The target, phosphopantetheine adenylyltransferase from Desulforudis audaxviator: MKIAVYPGSFDPITNGHLDVIQRAAQVFDQVVVAVAHSSTKEPLFSIEERLDMLRVVLQKLPNVRVDAYRGLTVRYAREQGARALIRGLRAVSDFEYEFTMALTNKKLAPEIETVFLMTEAKYSFISSGSVKEVARYGGCLEDMVPVPVERILRDKFGMRGEG

The starting design, a minibinder of 90 residues: MSLLEVVLKLLEAIKEKFEDNEDIQIATSALIDFGKQHPKTIIEALRVAVHAVADKDIRDKVRPGLNYYDAGDIPSAIKEFEKALEELRQ

Folding the sequences together gives this model.
């Protein structure tokens, strides 16, 4: 059984994340979308809010489950019986960090491989950070995030598209 | 100190602070070795270490230096990293 873990902050999940998840779900027997408690920055959404969004968005993918974890990603992945960590690559500027992380994870758990999935070109400019920026200033979120996430972002910033 | 020097010392201080955590010891040792072999990646090594330890105090102490580095203000980044290093050693 080929289990993969796709870790991230998912703050919030974007259409870029969803693309990676959907493609991973075609390759692996099970994909665990795992929300990390720790972050280098303050999250916009609580853990529970992020998990709820993921459950709604991913409900139609039968071999995908959602979880949250603390601590080292590779230890969590090992506990799940995973042989792969999935990472999305959006741009060359992300490569050094992702490469450094993958090398470190290989030292910690040699049995787990990091698998990079390249983001499709139409999603290459979408990140949680850019989504939050657009939402903060009342910009159009269409095609950047799943529809349920768009509504949640508008509510978070007190904005109403049609009052 | 140089950027490389202060960040390597930060990684060592983080390693010492989490002495009882075997996984953090493995991760920080690998990141220190990687940073020495590839000095231009030293900031990414620090980011990975901060992520791995998942500790608010460490993140908050290191964040100002990372912010200045991202802004291209290397002298201020070094100063903040030196401050973080002193605070971790107390």
């Amino acid at each position: 059984m080929k289990i993969a873990v796709y870790p991230g902050s998912f703050d919030p999940i974007t259409n870029g994340h969803l693309d990676v998840i959907q493609r991973a779900a075609q390759v692996f027997d099970q994909v665990v979308v795992a929300v990390a408690h720790s972050s280098t920055k303050e999250p916009l959404f609580s853990i529970e809010e992020r998990l709820d969004m993921l459950r709604v968005v991913l409900q139609k993918l039968p071999n995908v489950r959602v979880d949250a974890y603390r601590g080292l990603t590779v230890r969590y992945a090992r506990e799940q019986g995973a042989r792969a960590l999935i990472r999305g690559l959006r741009a060359v500027s992300d490569f050094e960090y992702e490469f450094t992380m993958a090398l470190t994870n290989k030292k910690l758990a040699p049995e787990i491989e990091t698998v990079f999935l390249m983001t499709e070109a139409k999603y290459s400019f979408i990140s949680s950070g850019s989504v939050k920026e657009v939402a903060r200033y009342g910009g159009c979120l269409e095609d950047m995030v799943p529809v349920p996430v768009e509504r949640i972002l508008r509510d978070k910033f007190g904005m109403r598209g049609e009052g | 100190m140089s950027l490389l020097e202060v960040v390597l010392k930060l990684l060592e201080a983080i390693k010492e602070k989490f002495e009882d955590n075997e996984d953090i010891q493995i991760a920080t040792s690998a990141l220190i070795d990687f940073g020495k072999q590839h000095p231009k990646t030293i900031i990414e090594a620090l980011r990975v270490a901060v992520h791995a330890v998942a500790d608010k105090d460490i993140r908050d102490k290191v964040r100002p230096g990372l912010n200045y580095y991202d802004a291209g203000d290397i002298p201020s980044a070094i100063k903040e990293f030196e401050k973080a290093l002193e605070e971790l050693r107390q």

The site comprised a largely nonpolar helical face, running from target E96 to L108 and flanked by L72 and R75, and a polar loop from H37 to T40. Binder helices 2 and 3 covered the face, while binder V50 and R59 reached the loop. All structures and outcomes here were computed, and none was tested experimentally. Each mutant of the binder was built on and compared with the reference, the best design up to that point.

The first mutant combined D23S, A27L and V48W. Binder D23 had formed a salt bridge with target R75, A27 had touched target L108, and V48 had nestled among target Y97, T100, M101 and T104. The predicted binding outlook was strongly negative. No reliable pose emerged, so crowding by tryptophan and loss of the salt bridge remained only possible causes.

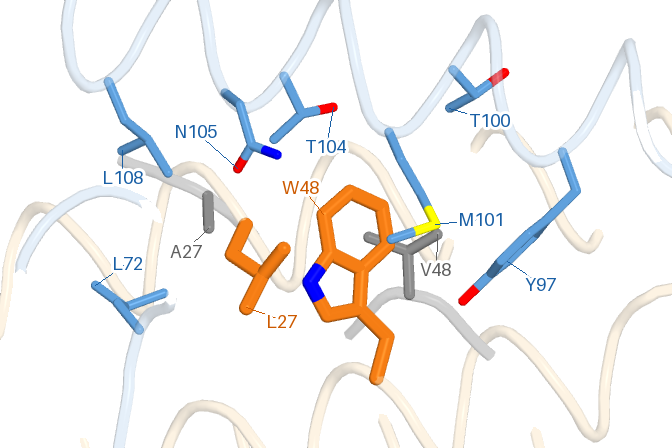
V48W and A27L near target Y97, M101 and L108, with old side chains gray, new ones orange and target residues blue. Only one of the repeated predictions is pictured each time, with dashes for its possible hydrogen bonds; the text counts only contacts that most of the models share.

E44L replaced a helix 3 glutamate that lay against target E96 and Y97. The computed outcome for binding was a steep decline. The binder could not be placed with confidence, leaving no contacts to explain why.

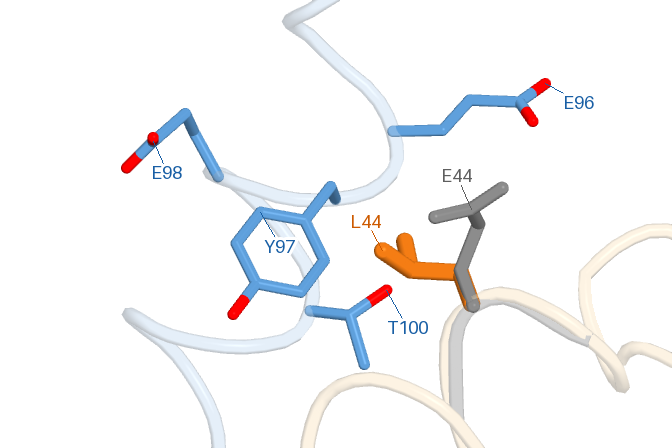
E44L, overlaid on the earlier pose, beside target E96 and Y97.

A52L enlarged a helix 3 alanine that only grazed target L72. The predicted effect was much stronger binding, and the mutant became the reference. Leucine reached target L72, M101 and T104, probably filling a nonpolar gap. Elsewhere, binder L31 met target T104, and binder F34 left target T100.

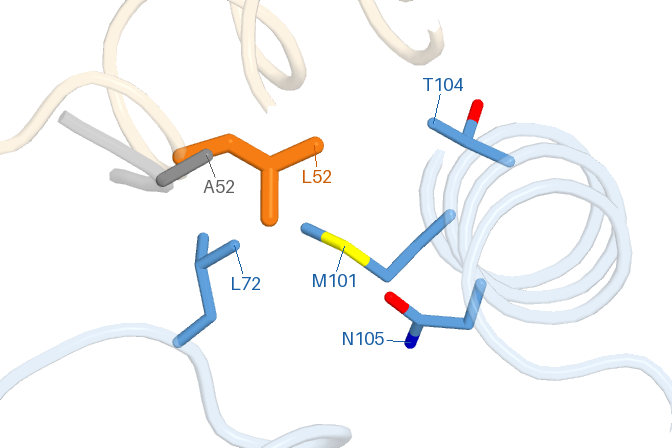
A52L among target L72, M101 and T104.

F34M, H51I and D55S altered residues that touched target L103, M101 and, faintly, T40, respectively. Following these mutations, the modelled complex was less stable. Each new side chain kept its predecessor's partner, although binder L31 lost target T104. No single mutation could be blamed.

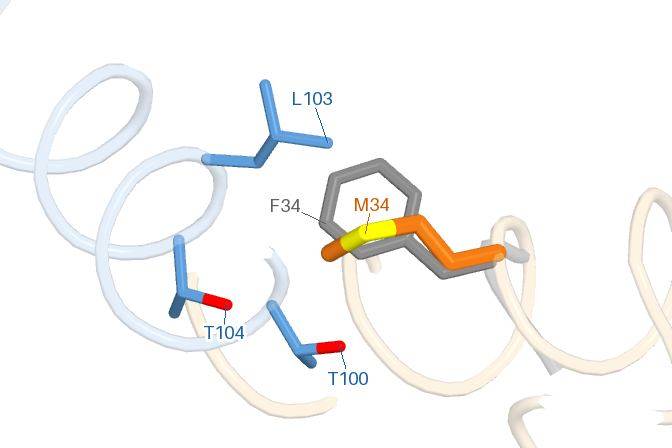
F34M near target T100, L103 and T104.

E44P removed the glutamate that rested on target E96 and Y97, close to the negative charge of the former. The predicted outlook was neutral, and the reference stood. Proline touched only target E96, and binder L31 and L52 lost target T104, perhaps offsetting any relief from repulsion.

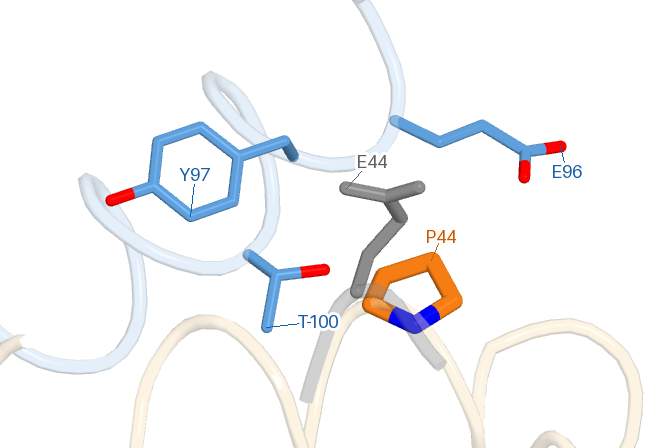
E44P beside target E96, Y97 and T100.

E44K reversed the charge of the same glutamate beside target E96. The computed outcome was essentially no change, and the mutation was not kept. Lysine retained both neighbours and added a salt bridge to target D94. Exposed ion pairs often yield little because water competes for them, which may have applied here.

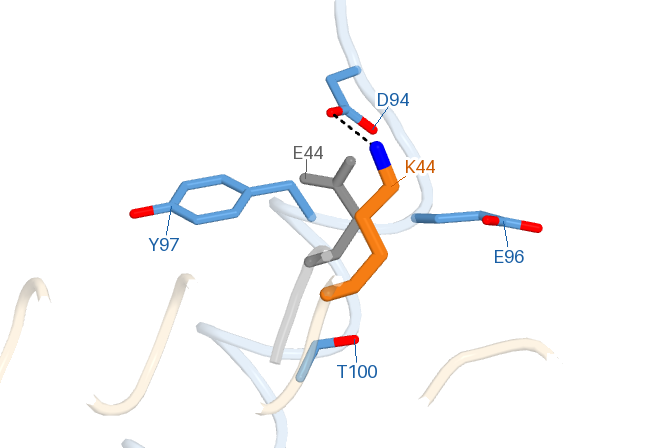
E44K near target D94, E96 and Y97.

D23Q, T41K and H51F came together. Binder D23 had paired with target R75, T41 had lacked a steady partner, and H51 had leaned on target M101. Binding was expected to be far weaker. With no dependable pose, the cause stayed open, though this mutant, like the first, gave up the acid facing target R75.

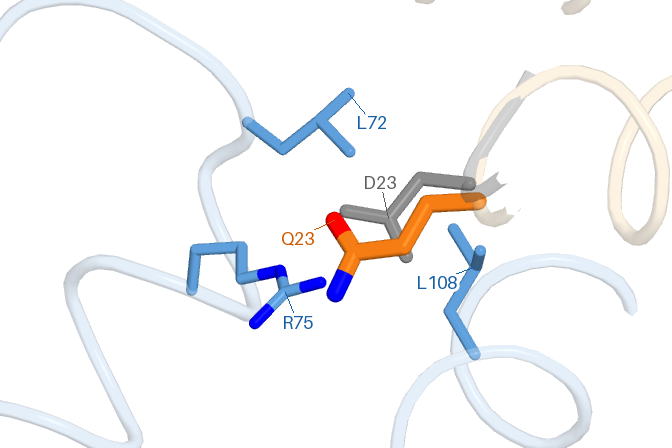
D23Q, overlaid on the earlier pose, near target L72, R75 and L108.

A54D changed a binder loop alanine that just brushed target T40. Following the mutation, the modelled complex was more stable, and D54 was carried forward. Aspartate formed hydrogen bonds with target S38, S39 and T40, including the S39 backbone. A short carboxylate accepts bonds from hydroxyls and backbone amides alike, which probably outweighed the contacts lost between binder A27 and target L108 and between binder L52 and target T104.

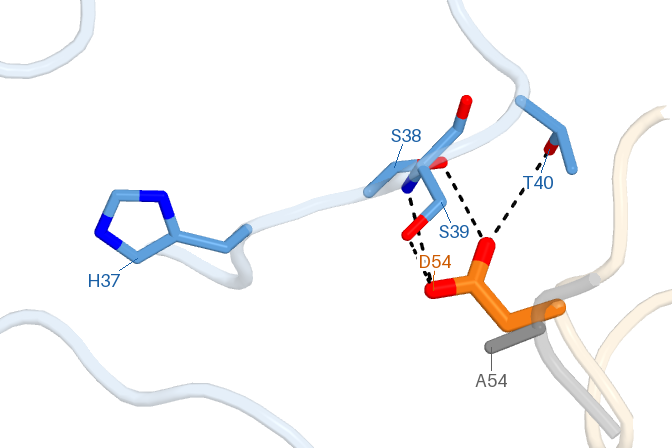
A54D beside target S38, S39 and T40.

R47Y replaced a helix 3 arginine lying against target Y97. The predicted outlook was strongly negative. Tyrosine still touched the same residue, so the contacts did not explain the loss.

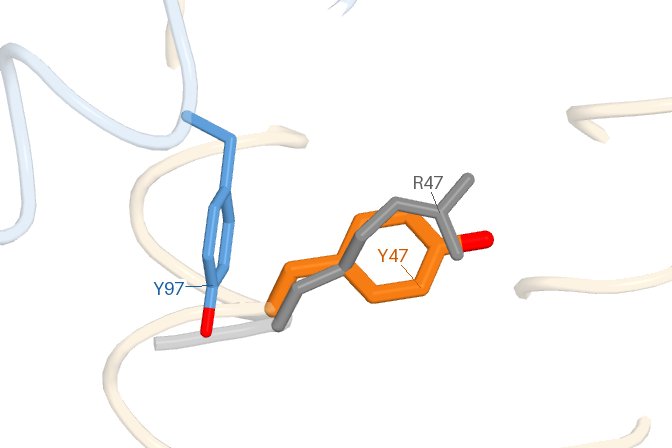
R47Y beside target Y97.

V48A trimmed the valine seated on target Y97, T100 and M101. The computed outcome was a large decline in binding. Alanine reached only target M101, and binder D54 no longer fitted closely against target S38 and S39. The missing methyl groups probably left a hollow at the centre of the interface.

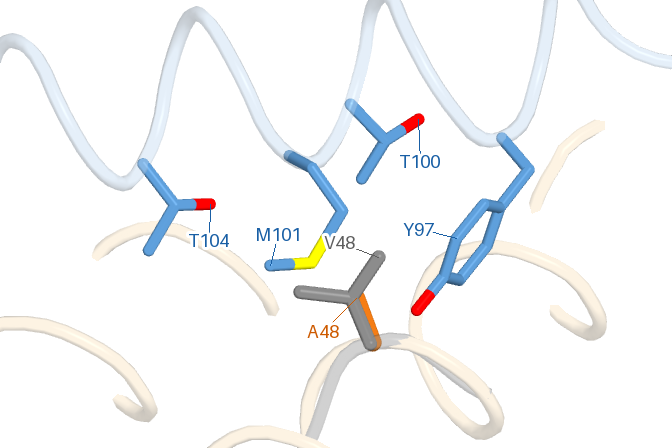
V48A among target Y97, T100, M101 and T104.

A30F put a ring on helix 2, where alanine had touched target K107. The predicted effect was stronger binding, and this mutant became the reference. Phenylalanine spanned target L103, T104 and K107, presumably burying more nonpolar surface. Binder A27 and V48 regained target L108 and T104, respectively, while binder I26 lost target K107.

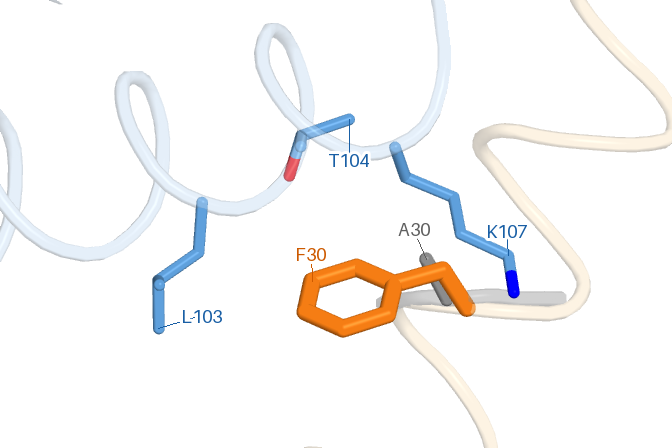
A30F near target L103, T104 and K107.

E44A, A45L and D54T changed the glutamate beside target E96 and Y97, an alanine skimming target T100, and the aspartate bonded to the target loop. Afterwards, the modelled complex was far less stable. Binder A44 kept target E96, and binder L45 settled on target T100 as binder F34 left it. Threonine scarcely reached target S39, so the lost hydrogen bonds were a plausible cause, though not one tested alone.

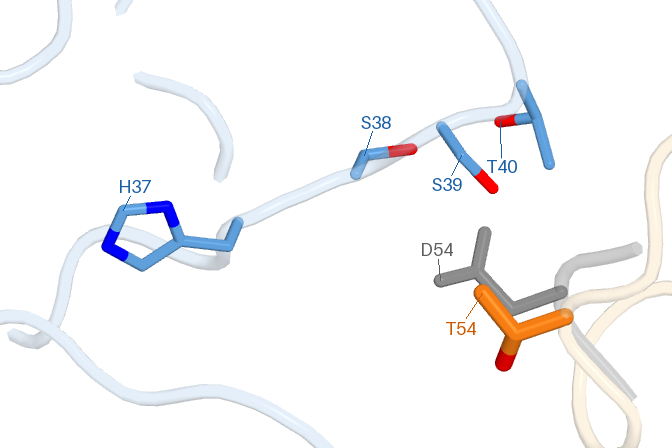
D54T beside target S38, S39 and T40.

D23E, R47K and D54N were conservative mutations of residues facing target R75, Y97 and the polar loop. The predicted outlook was negative. Glutamate kept the salt bridge but lost target L108, lysine stayed on target Y97, and asparagine bonded only to target S39. The narrower hold on the loop may have contributed.

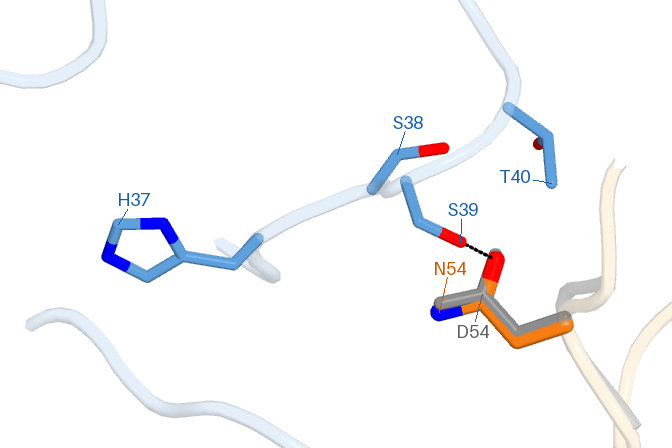
D54N beside the target loop from H37 to T40.

E44P was made again on the newer reference, where glutamate still adjoined target E96 and Y97. The computed outcome was no appreciable change, and the reference stood. Proline kept only target E96, and binder F34 lost target T100. Removing the like charge again seemed to matter little.

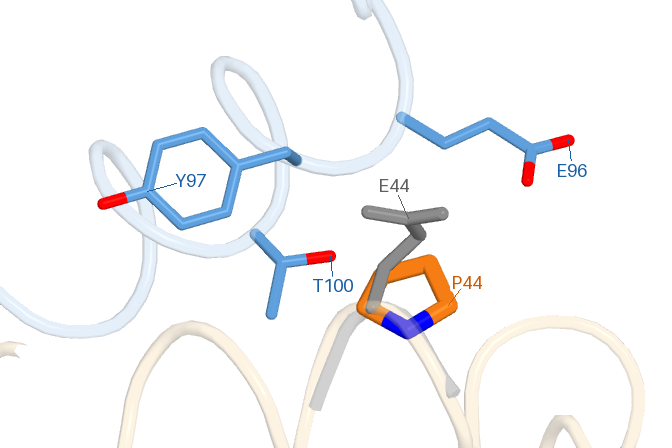
E44P near target E96, Y97 and T100.

R47F exchanged the arginine on target Y97 for a plain aromatic ring. The expected effect was weaker binding. The contact persisted, and binder D54 even gained a backbone hydrogen bond to target S39. Taken with R47Y, this suggested that arginine's charge or flexible reach offered something a ring could not.

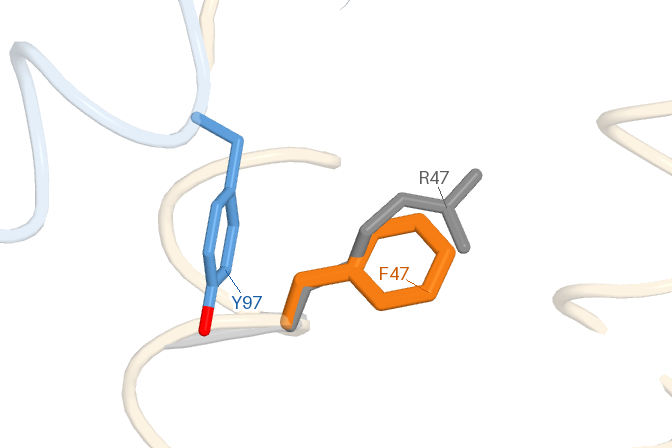
R47F beside target Y97.

D54Y replaced the aspartate bonded to target S38, S39 and T40. Following the mutation, the modelled complex was less stable. Tyrosine rested on target S38 and bonded to the backbone of target H37, but was apparently too long to reproduce the compact network.

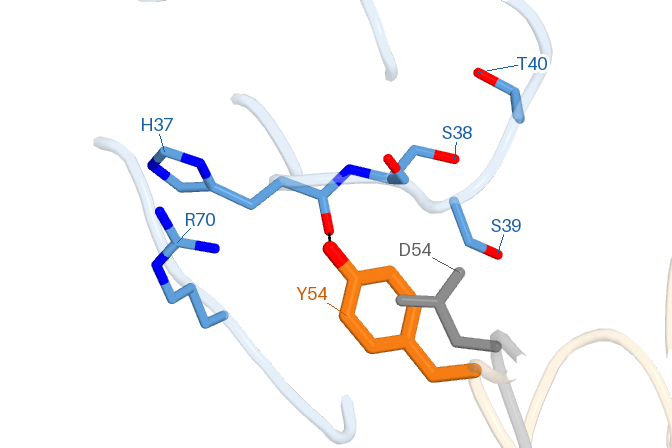
D54Y near target H37, S38, S39 and T40.

T41M, E44P and R59A involved a loop threonine with no steady partner, the glutamate beside target E96, and a helix 4 arginine bonded to the backbone of target T40. The predicted outlook was positive, and all three passed into the reference. Methionine and proline both lay against target E96, alanine still touched target T40 without the hydrogen bond, and binder D54 lost its bond to target S38. Because E44P alone had been neutral, the gain probably required at least one of the other mutations.

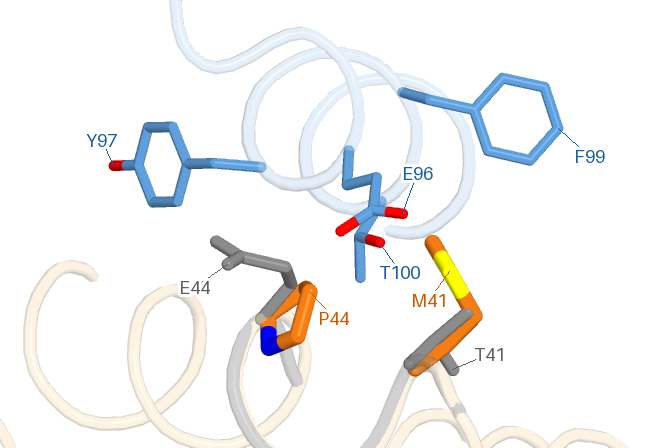
E44P and T41M near target E96, Y97, F99 and T100.

F34A, R47N and V48Q altered the ring on target T100 and L103, the arginine on target Y97, and the central valine. The computed outcome was a sharp decline in binding. Alanine found no lasting partner, asparagine kept target Y97, and glutamine lost it. Binder H51 and L52 also left target M101, and binder M41 left target E96. Removing a ring while placing an amide in a nonpolar patch probably loosened the interface, though the effects could not be separated.

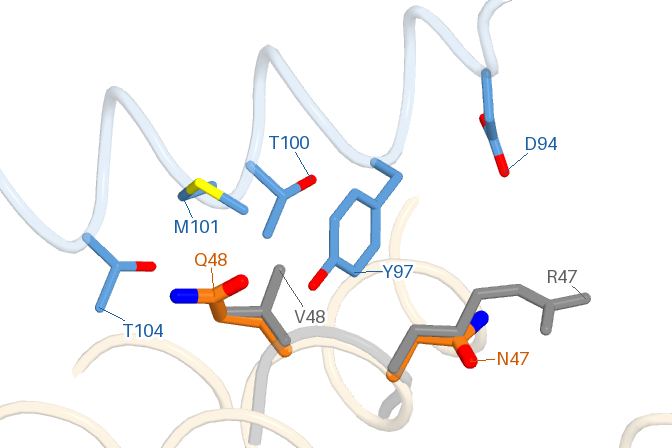
V48Q and R47N near target Y97, T100, M101 and T104.

The best design overall carried A30F, T41M, E44P, A52L, A54D and R59A. It had a confidently modelled interface and was predicted to bind far better than the start.

Its sequence: MSLLEVVLKLLEAIKEKFEDNEDIQIATSFLIDFGKQHPKMIIPALRVAVHLVDDKDIADKVRPGLNYYDAGDIPSAIKEFEKALEELRQ

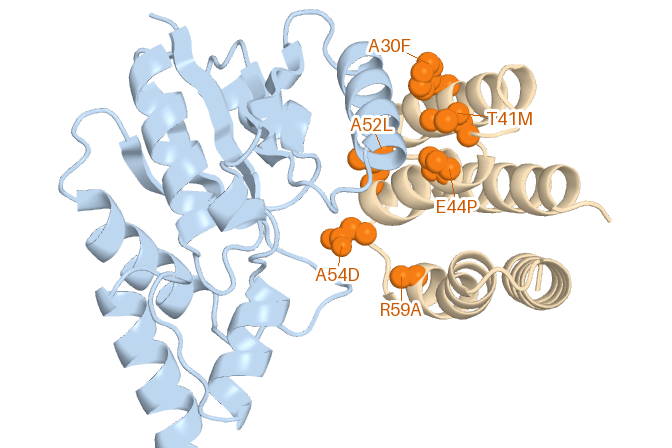
The whole final complex, with the target pale blue, the binder pale orange and side chains that differ from the start as orange spheres.

The predictions favored a binder that covered the target's helical face with well-fitted nonpolar side chains: leucine at binder position 52 against target L72 and M101, valine at 48 between target Y97 and T104, and phenylalanine at 30 across target L103, T104 and K107. At the edges they favored aspartate at 54, hydrogen bonded to the loop around target S39, and arginine at 47 against target Y97. Binder D23, F34 and H51 seemed worth keeping, as did M41 and A59, although all were tested only in combinations. Position 44 tolerated proline or lysine, whereas leucine fared badly in the starting design. The clearest changes to avoid, according to the predictions, were shrinking the valine at 48, placing an aromatic ring at 47 and giving up the short carboxylate at 54.